User: The target is a DUF5133 domain-containing protein from Streptomyces.

Target sequence: MLMAHPAVLAHLVEEYEMVAQAHAADPARREPARQRMEDLVYTLCVSTGTRDIESALTAARERLRTAWLGEGEAAARDHQVLSGASK

Starting binder: SLLRFYILVIGAKDKNGNYIPAYYLARMDYESEESPEFKKELEEKIKKGLEEIRKEYGSDLRFEAYIHSPEGVKPVEFKQ

Predicted structure:
């Protein structure tokens, strides 16, 4: 199964979160924002093989974390340093 | 009957192989991707997406395009 590249997936998640926040703040005036939000929900669900936005976001974030596995080992080494620095 | 719809997503890499922080997303409301009308609109949307991204990021880019549908995600071949 083809999946969106992690960088594109991250951008889709970021835009969904911005559009959903804007829609919730003023739903009565937001036909273009509502359409964009629905399109992003669809795209995220298809990209992650899920059927709702909550599951899509969970799966997307897991894939982004898994894409960090090589960087995760480097981040784990840096994490030990960062844990000392970032309280 | 239910309308099927399709979403085209276009992303790009710069000359160094890094994804740029922009993408083009367009919805196409068609019942089948086999129809001539769908194929024509897909070609037009790809052209527009490339133009929009090049307008902001220049011409030295390598594009990737995908169609999203209920059957999943698949790549799209096109001339760059």
């Amino acid at each position: 199964m083809l999946m969106a590249h992690p960088a594109v997936l991250a951008h889709l998640v970021e835009e969904y979160e911005m559009v959903a926040q804007a829609h919730a703040a003023d739903p009565a005036r937001r036909e273009p924002a509502r359409q964009r939000m629905e399109d992003l929900v669809y795209t995220l669900c298809v990209s992650t093989g899920t059927r709702d936005i909550e599951s899509a976001l969970t799966a997307a974030r897991e894939r982004l974390r898994t894409a960090w596995l090589g960087e995760g080992e480097a981040a784990a080494r840096d994490h030990q340093v960062l844990s000392g620095a970032s309280k | 009957s239910l309308l099927r719809f399709y979403i085209l997503v276009i992303g790009a890499k710069d000359k160094n192989g890094n994804y740029i922080p922009a993408y083009y997303l367009a919805r196409m409301d068609y019942e089948s991707e086999e129809s001539p009308e769908f194929k024509k609109e897909l070609e037009e949307k790809i052209k527009k997406g490339l133009e929009e991204i090049r307008k902001e990021y220049g011409s030295d880019l390598r594009f990737e395009a995908y169609i999203h549908s209920p059957e999943g995600v698949k790549p799209v071949e096109f001339k760059q």

None of these binders has been made or assayed; their structures and binding effects are all predictions.

Suppose someone swaps in Y23R/R27K. The binder's loop residue Y23 lies against target H11 and L12 and hydrogen-bonds to E15, while R27, on strand 2, forms a salt bridge with target D39. Is that an upgrade for binding?

Reply: No, a large predicted downgrade, with no reliable bound structure. Losing the aromatic ring or shortening the salt-bridge partner could each hurt, and this mutant doesn't separate them.

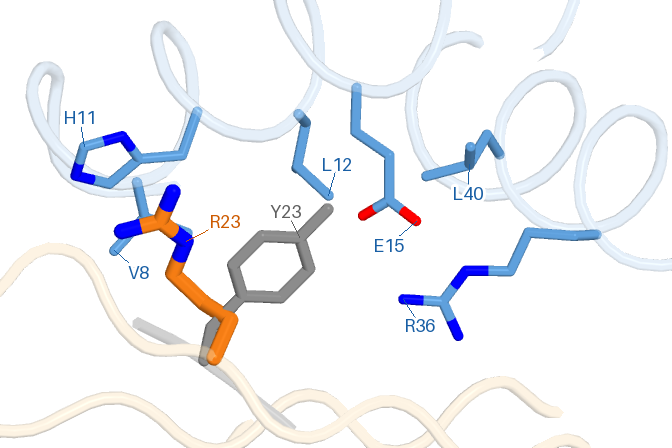
Y23R is overlaid on the earlier pose, with the old side chain gray, the new one orange and target residues, including H11, L12 and E15, blue. Only one of the repeated predictions is pictured each time, with dashes for its possible hydrogen bonds; the text goes by what most predictions agree on, which may be fewer bonds.

User: Is L25F/H68L an upgrade or a downgrade? L25, on strand 2, grazes target L12, R36, D39, L40 and T43. H68, on strand 3, rests on target T43 and V46 and hydrogen-bonds to S47.

Reply: A predicted downgrade, and the binder's placement becomes uncertain. Phenylalanine may crowd the target's helices, and leucine cannot keep histidine's hydrogen bond, so either swap could be responsible.

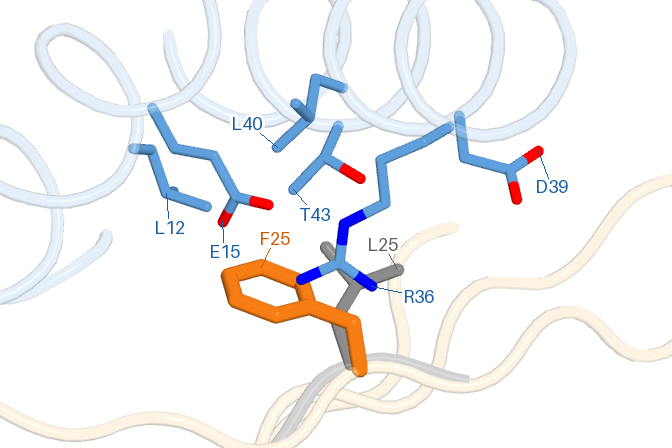
L25F is overlaid on the earlier pose near target L12, R36, D39 and L40.

User: Tell me if Y23I/L25Y compromises binding. It replaces the tyrosine at target H11, L12 and E15 and the leucine loosely seated near target L40.

Reply: Yes, predicted binding is compromised, and no clear docking emerges. Isoleucine has no hydroxyl for target E15, and a ring at binder position 25 may again be too bulky, though neither effect is isolated.

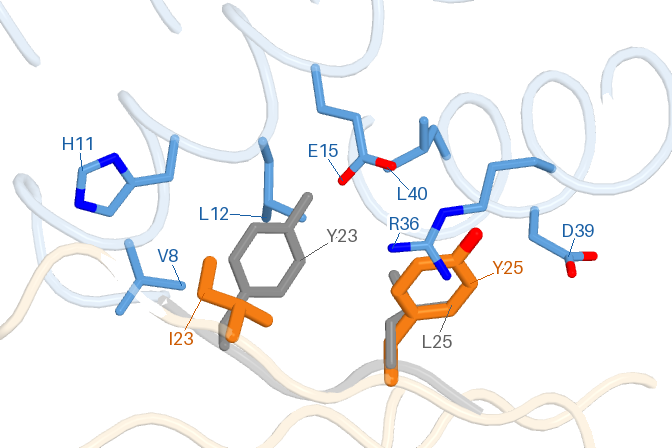
Y23I/L25Y is superimposed on the earlier pose beside target H11, L12, E15 and D39.

User: Would trading the current lead for S69V improve our hit? S69 sits in a binder loop and only brushes target Y42 and V46.

Reply: No, it is a major computed setback, without a dependable pose. Such faint contacts don't explain it; perhaps the loop accommodates branched valine poorly.

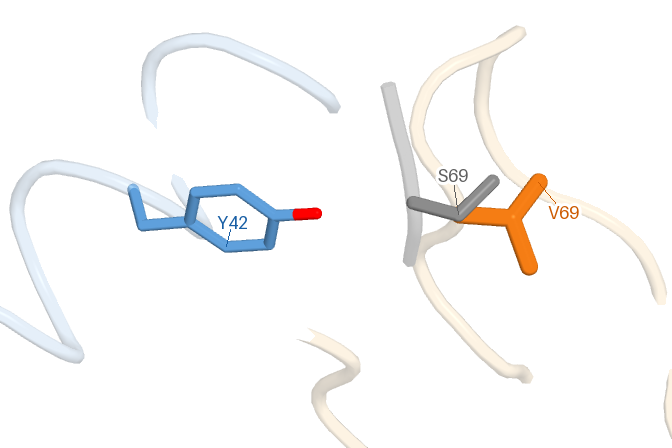
S69V is placed on the earlier pose beside target Y42.

User: Suppose we use P75Y, on strand 4, where the proline leans on target L2. Is that an upgrade?

Reply: No, the prediction is a steep downgrade, with no settled binding geometry. Tyrosine is much larger and lacks proline's backbone restraint, either of which might disturb this edge of the interface.

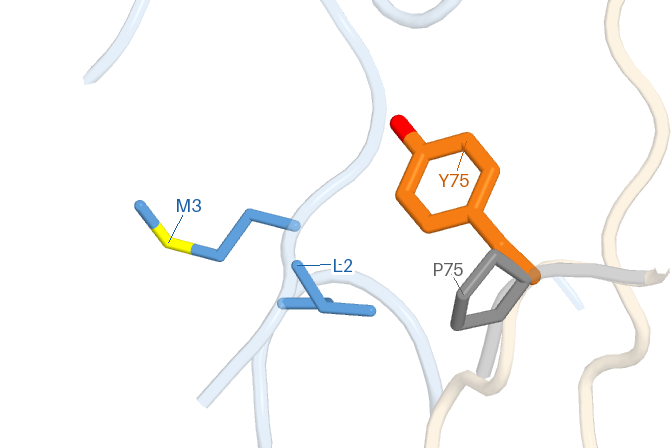
P75Y is overlaid on the earlier pose near target L2 and M3.

User: The binder's loop residue Y19 covers target H5, A7 and V8. For binding, is Y19T an upgrade or a downgrade?

Reply: A large downgrade in the modelling, which cannot place the mutant reliably. Threonine is probably too short to cover the start of the target's helix as the broad ring does.

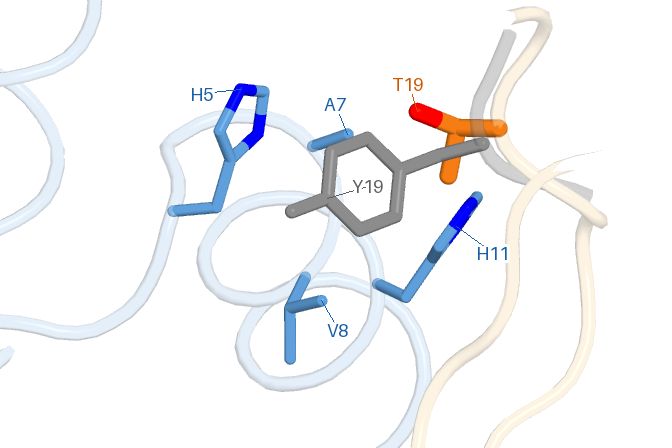
Y19T is superimposed on the earlier pose beside target H5, A7 and V8.

User: Tell me if V9L/Y24I compromises binding. V9, on strand 1, just reaches target V8 and T43, while Y24, on strand 2, has no lasting contact.

Reply: It doesn't; it strengthens predicted binding, and this mutant becomes the current lead. Binder L9 meets target M3 and L12, and I24 skims target A85. Binder L25 settles against target R36 and L40, with a backbone hydrogen bond to R36, although binder P75 leaves target L2. Leucine's extra reach plausibly fills a hydrophobic gap, but the credit belongs to the pair.

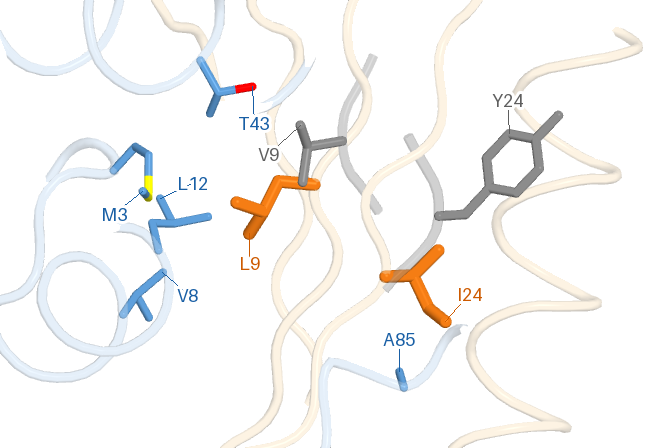
V9L/Y24I is shown with target M3, V8, L12, T43 and A85.

User: Would Y23R alone improve on this new lead? It removes the ring lying on target H11 and L12 and the hydroxyl bonded to E15.

Reply: No, it is a severe predicted setback, leaving no trustworthy pose. Arginine could in principle pair with target E15, but charge apparently cannot replace tyrosine's combination of flat surface and well-placed hydroxyl.

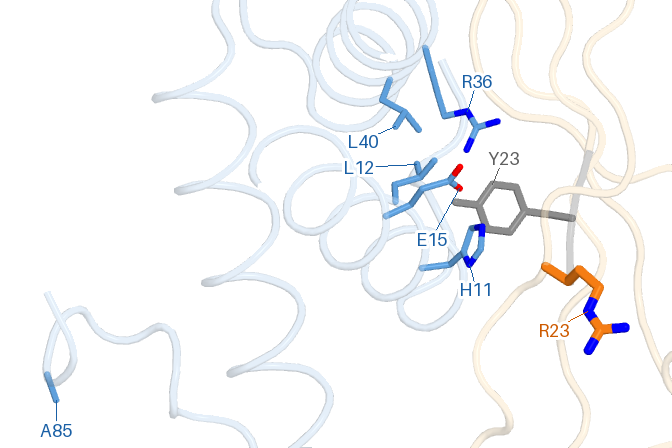
Y23R appears with target H11, L12, E15 and R36.

User: Suppose someone swaps in Y19I, where the loop tyrosine now contacts target H5 and V8. Would that be an upgrade?

Reply: No, a large downgrade is expected, and the docking is unresolved. With both threonine and isoleucine faring badly, the site seems to need the ring's reach and shape more than simple hydrophobicity.

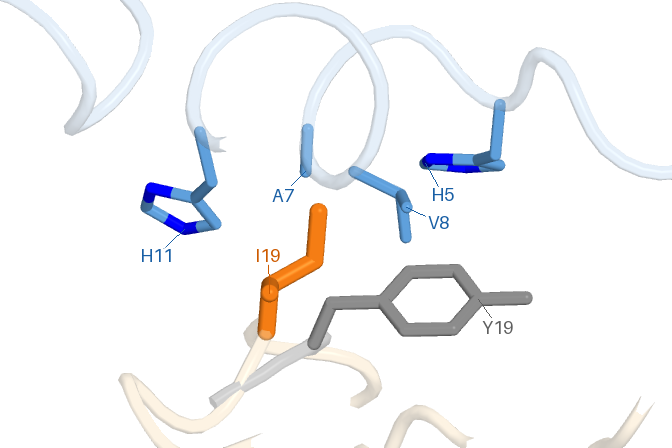
Y19I is overlaid on the earlier pose near target H5, A7 and V8.

User: Is P21N/V73M an upgrade or a downgrade? Loop residue P21 touches target H11 and H79, and V73, on strand 4, sits against target M3 and V46.

Reply: A sharp computed downgrade, with no convincing bound arrangement. Asparagine may loosen the binder loop carrying Y19 and Y23, or methionine may be too long for valine's place.

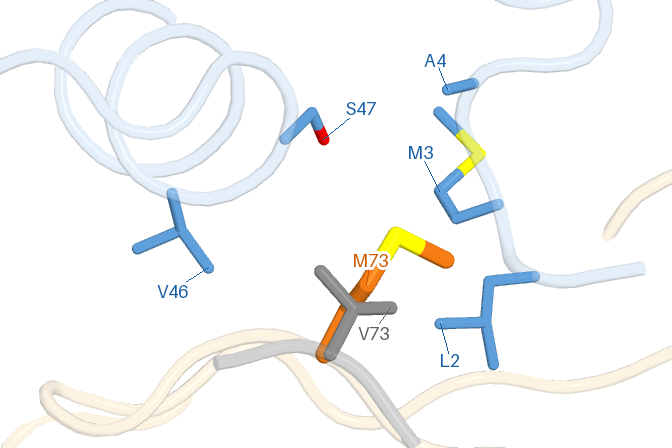
V73M is placed on the earlier pose beside target L2, M3 and V46.

User: Tell me if G11Y compromises binding. This glycine on the binder's strand 1 makes no consistent target contact.

Reply: It doesn't; modelled binding is stronger, and the swap joins the current lead. The new tyrosine rests on target V8, the binder shifts, and its V73 loses touch with target M3. The ring probably covers hydrophobic surface that glycine leaves open, and tyrosine also tends to suit a strand better.

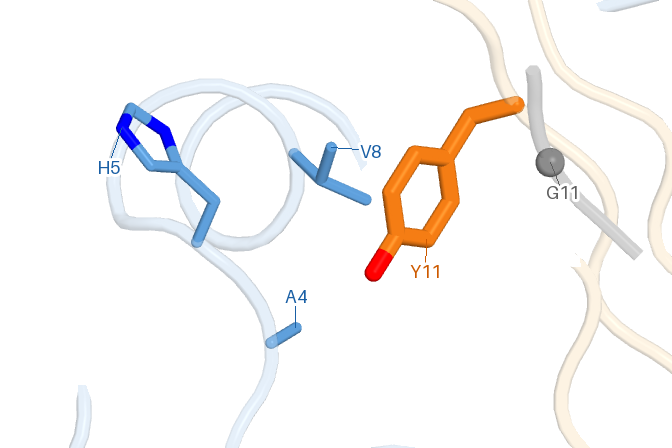
G11Y is shown with target A4, H5 and V8.

User: Would moving to R27E improve our hit? Binder R27 lies along target D39 and forms a salt bridge with it.

Reply: No, it is a predicted setback. The binder adopts a different pose, where its E27 forms a salt bridge with target R36, a hydrogen bond to H11 and a backbone-to-backbone bond with L82, but sits near the target's negative E15. Reversing the charge likely turns attraction to D39 into repulsion, and the new contacts don't seem to compensate.

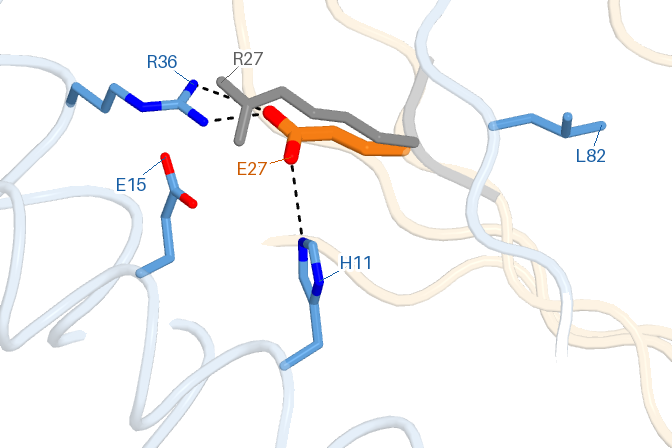
R27E is shown with the old binder overlaid on the new pose, near target H11, E15, R36 and L82.

User: Suppose we take I7G/A22S. I7, on strand 1, presses against target D39 and Y42, and loop residue A22 touches target L82. Is that an upgrade?

Reply: No, a large predicted downgrade. G7 hardly reaches target Y42, and S22 has no stable partner. As the pose shifts, binder P21 gains contact with target H11, but L9 leaves target L12, L25 loses its backbone bond to target R36, and R27 no longer lies along target D39. Removing isoleucine's bulk may unseat the sheet, though A22S could contribute.

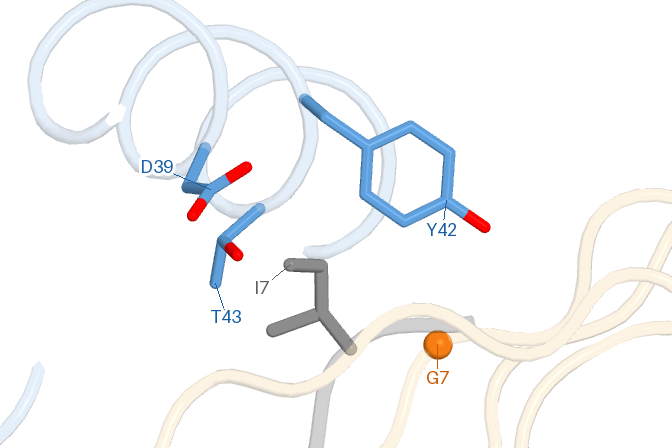
I7G appears with target D39, Y42 and T43.

User: Is L9Y/P21A an upgrade or a downgrade? Binder L9 nestles against target L12, while P21 now only skims target H11, D78 and H79.

Reply: A heavy downgrade by prediction, with no reliable placement. Tyrosine may overfill the space that leucine fits, and alanine may relax the loop; their shares are unknown.

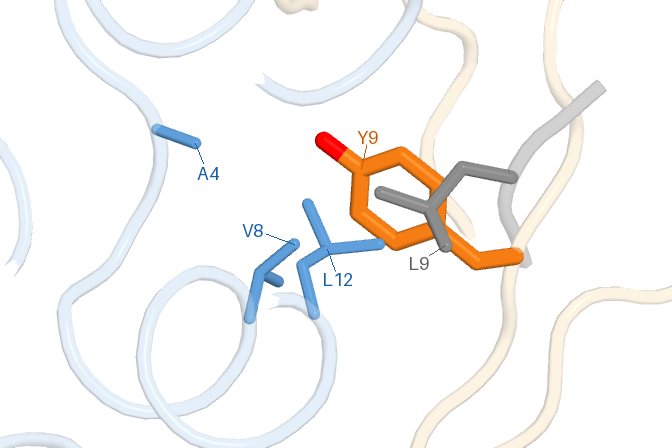
L9Y is shown with target A4, V8 and L12.

User: Tell me if F5R compromises binding. F5, on strand 1, lies against target Y42 and makes a backbone hydrogen bond to it.

Reply: It doesn't; it strengthens computed binding and is carried into the current lead. R5 keeps both interactions with target Y42. Elsewhere, binder L25 gains contact with target D39, and binder R27 adds a salt bridge to target E38. Arginine's long side chain can lie on a ring, and its charge probably suits this acidic region, though the new salt bridge comes from R27.

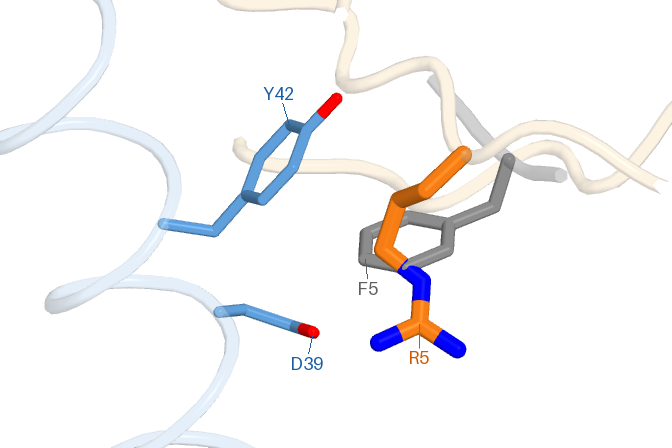
F5R appears beside target D39 and Y42.

User: Would R5W improve our hit, putting a larger ring where that arginine meets target Y42?

Reply: No, it is a large modelled setback. W5 keeps the contact and backbone bond with target Y42, but binder R27 loses its bridge to target E38, and binder V73 parts from target L2. The bulky, neutral ring may subtly alter how the binder sits.

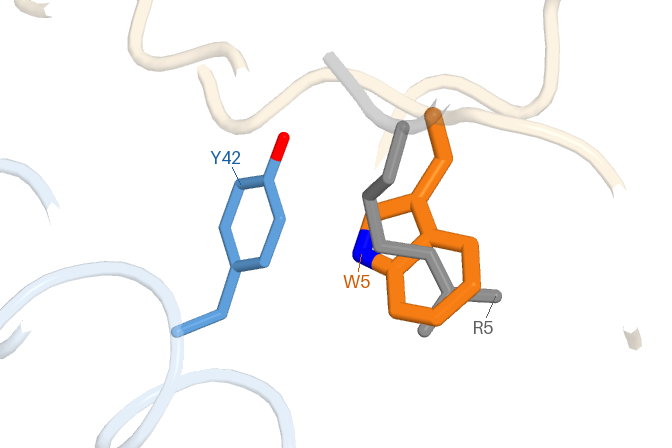
R5W is shown beside target Y42.

User: Suppose someone swaps in R5G, removing the side chain that lies on target Y42. Would that be an upgrade?

Reply: No, a predicted downgrade. The backbone bond survives, but the packing against target Y42 goes, the pose shifts, and binder R27 again loses target E38. Of the four residues seen at position 5, only arginine comes with that bridge, suggesting it helps position its neighbour.

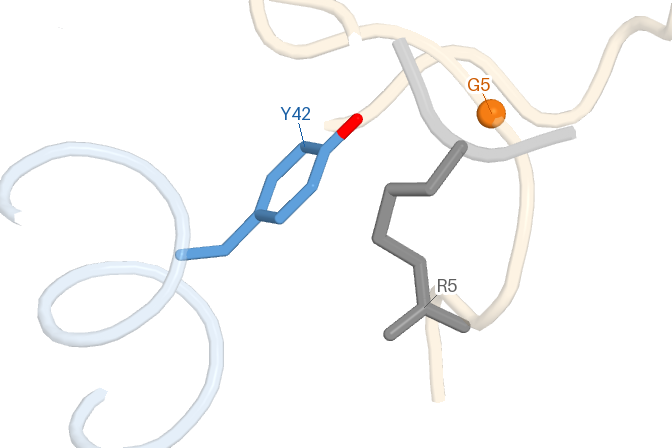
R5G is shown beside target Y42.

User: Is H68L by itself an upgrade or a downgrade? The binder's histidine still contacts target T43 and V46 and hydrogen-bonds to S47.

Reply: A large downgrade in predicted binding. Leucine touches target L2, T43 and V46, but the S47 bond disappears, the binder shifts, and its R27 loses the bridge to target E38. Hydrophobic contact apparently cannot replace a directional bond here.

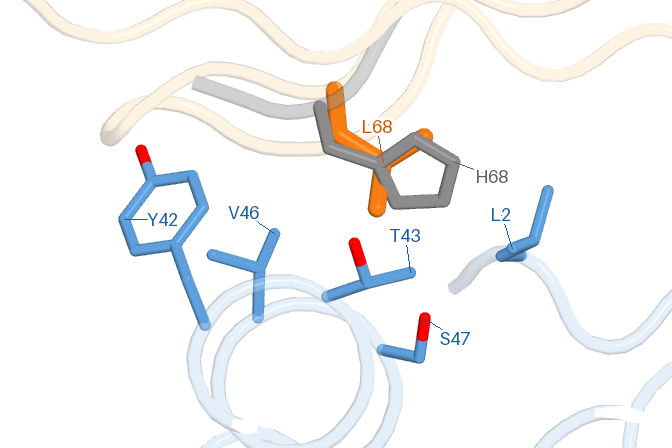
H68L appears with target L2, T43, V46 and S47.

User: Tell me if H68Y compromises binding. It puts another polar ring where histidine meets target T43, V46 and S47.

Reply: Yes, binding is expected to suffer. Tyrosine touches all three but makes no hydrogen bond to S47. Binder R27 loses its bridge to target E38, and binder V73 loses target V46. The longer side chain probably puts its polar group out of position.

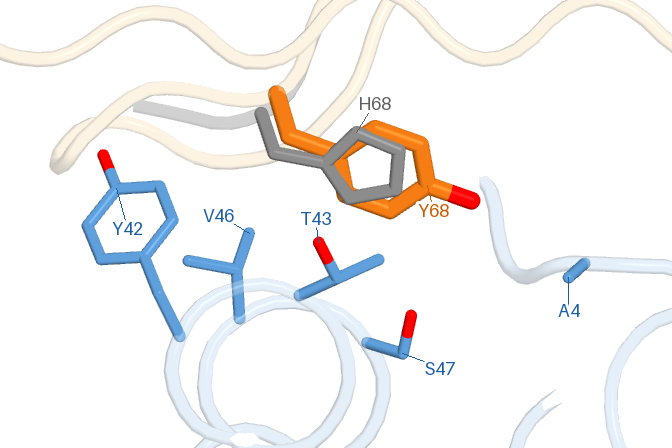
H68Y is shown with target T43, V46 and S47.

User: Which design comes out best, and what does this target want from a binder?

Reply: The best carries F5R/V9L/G11Y/Y24I. It is predicted to bind far better than the start, with a confidently modelled interface.

Final binder: SLLRRYILLIYAKDKNGNYIPAYILARMDYESEESPEFKKELEEKIKKGLEEIRKEYGSDLRFEAYIHSPEGVKPVEFKQ

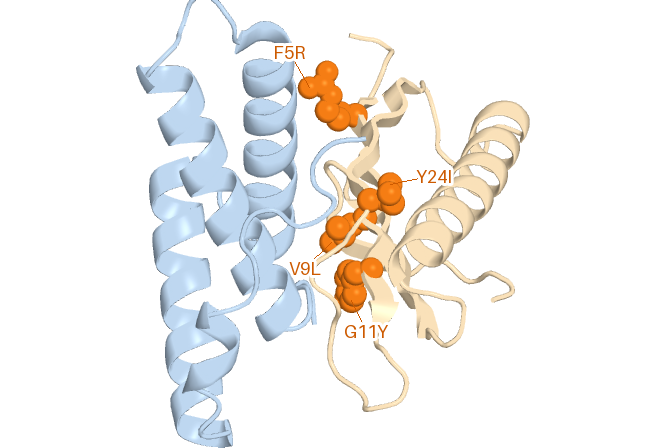
The whole final complex shows the target in pale blue, the binder in pale orange and the side chains that differ from the start as orange spheres.

The predictions favor a binder sheet that lays aliphatic side chains against the target's helices: I7 on target D39 and Y42, L9 on target L12, and L25 among target R36, D39, L40 and T43. Binder V73 extends this surface to target L2 and V46. I24 accompanies L9, but its own value is unresolved.

They also favor tyrosines along the target's N-terminal helix: Y11 on target V8, Y19 over target H5, A7 and V8, and Y23 against target H11 and L12, with hydrogen bonds to E15 and the H11 backbone. The acidic patch at target E38 and D39 is best met by binder R27, with R5 nearby on target Y42. At binder position 68, histidine is preferred, likely because it both fits against target T43 and V46 and bonds to S47.

The predictions argue against giving up the tyrosines at binder positions 19 and 23, reversing the charge at 27, placing tryptophan or glycine at 5, or losing the hydrogen bond at 68. S69V and P75Y also fare badly in the starting binder. Rings at 9 or 25, glycine at 7, methionine at 73 and replacing P21 look unfavorable too, though that evidence comes only from paired swaps.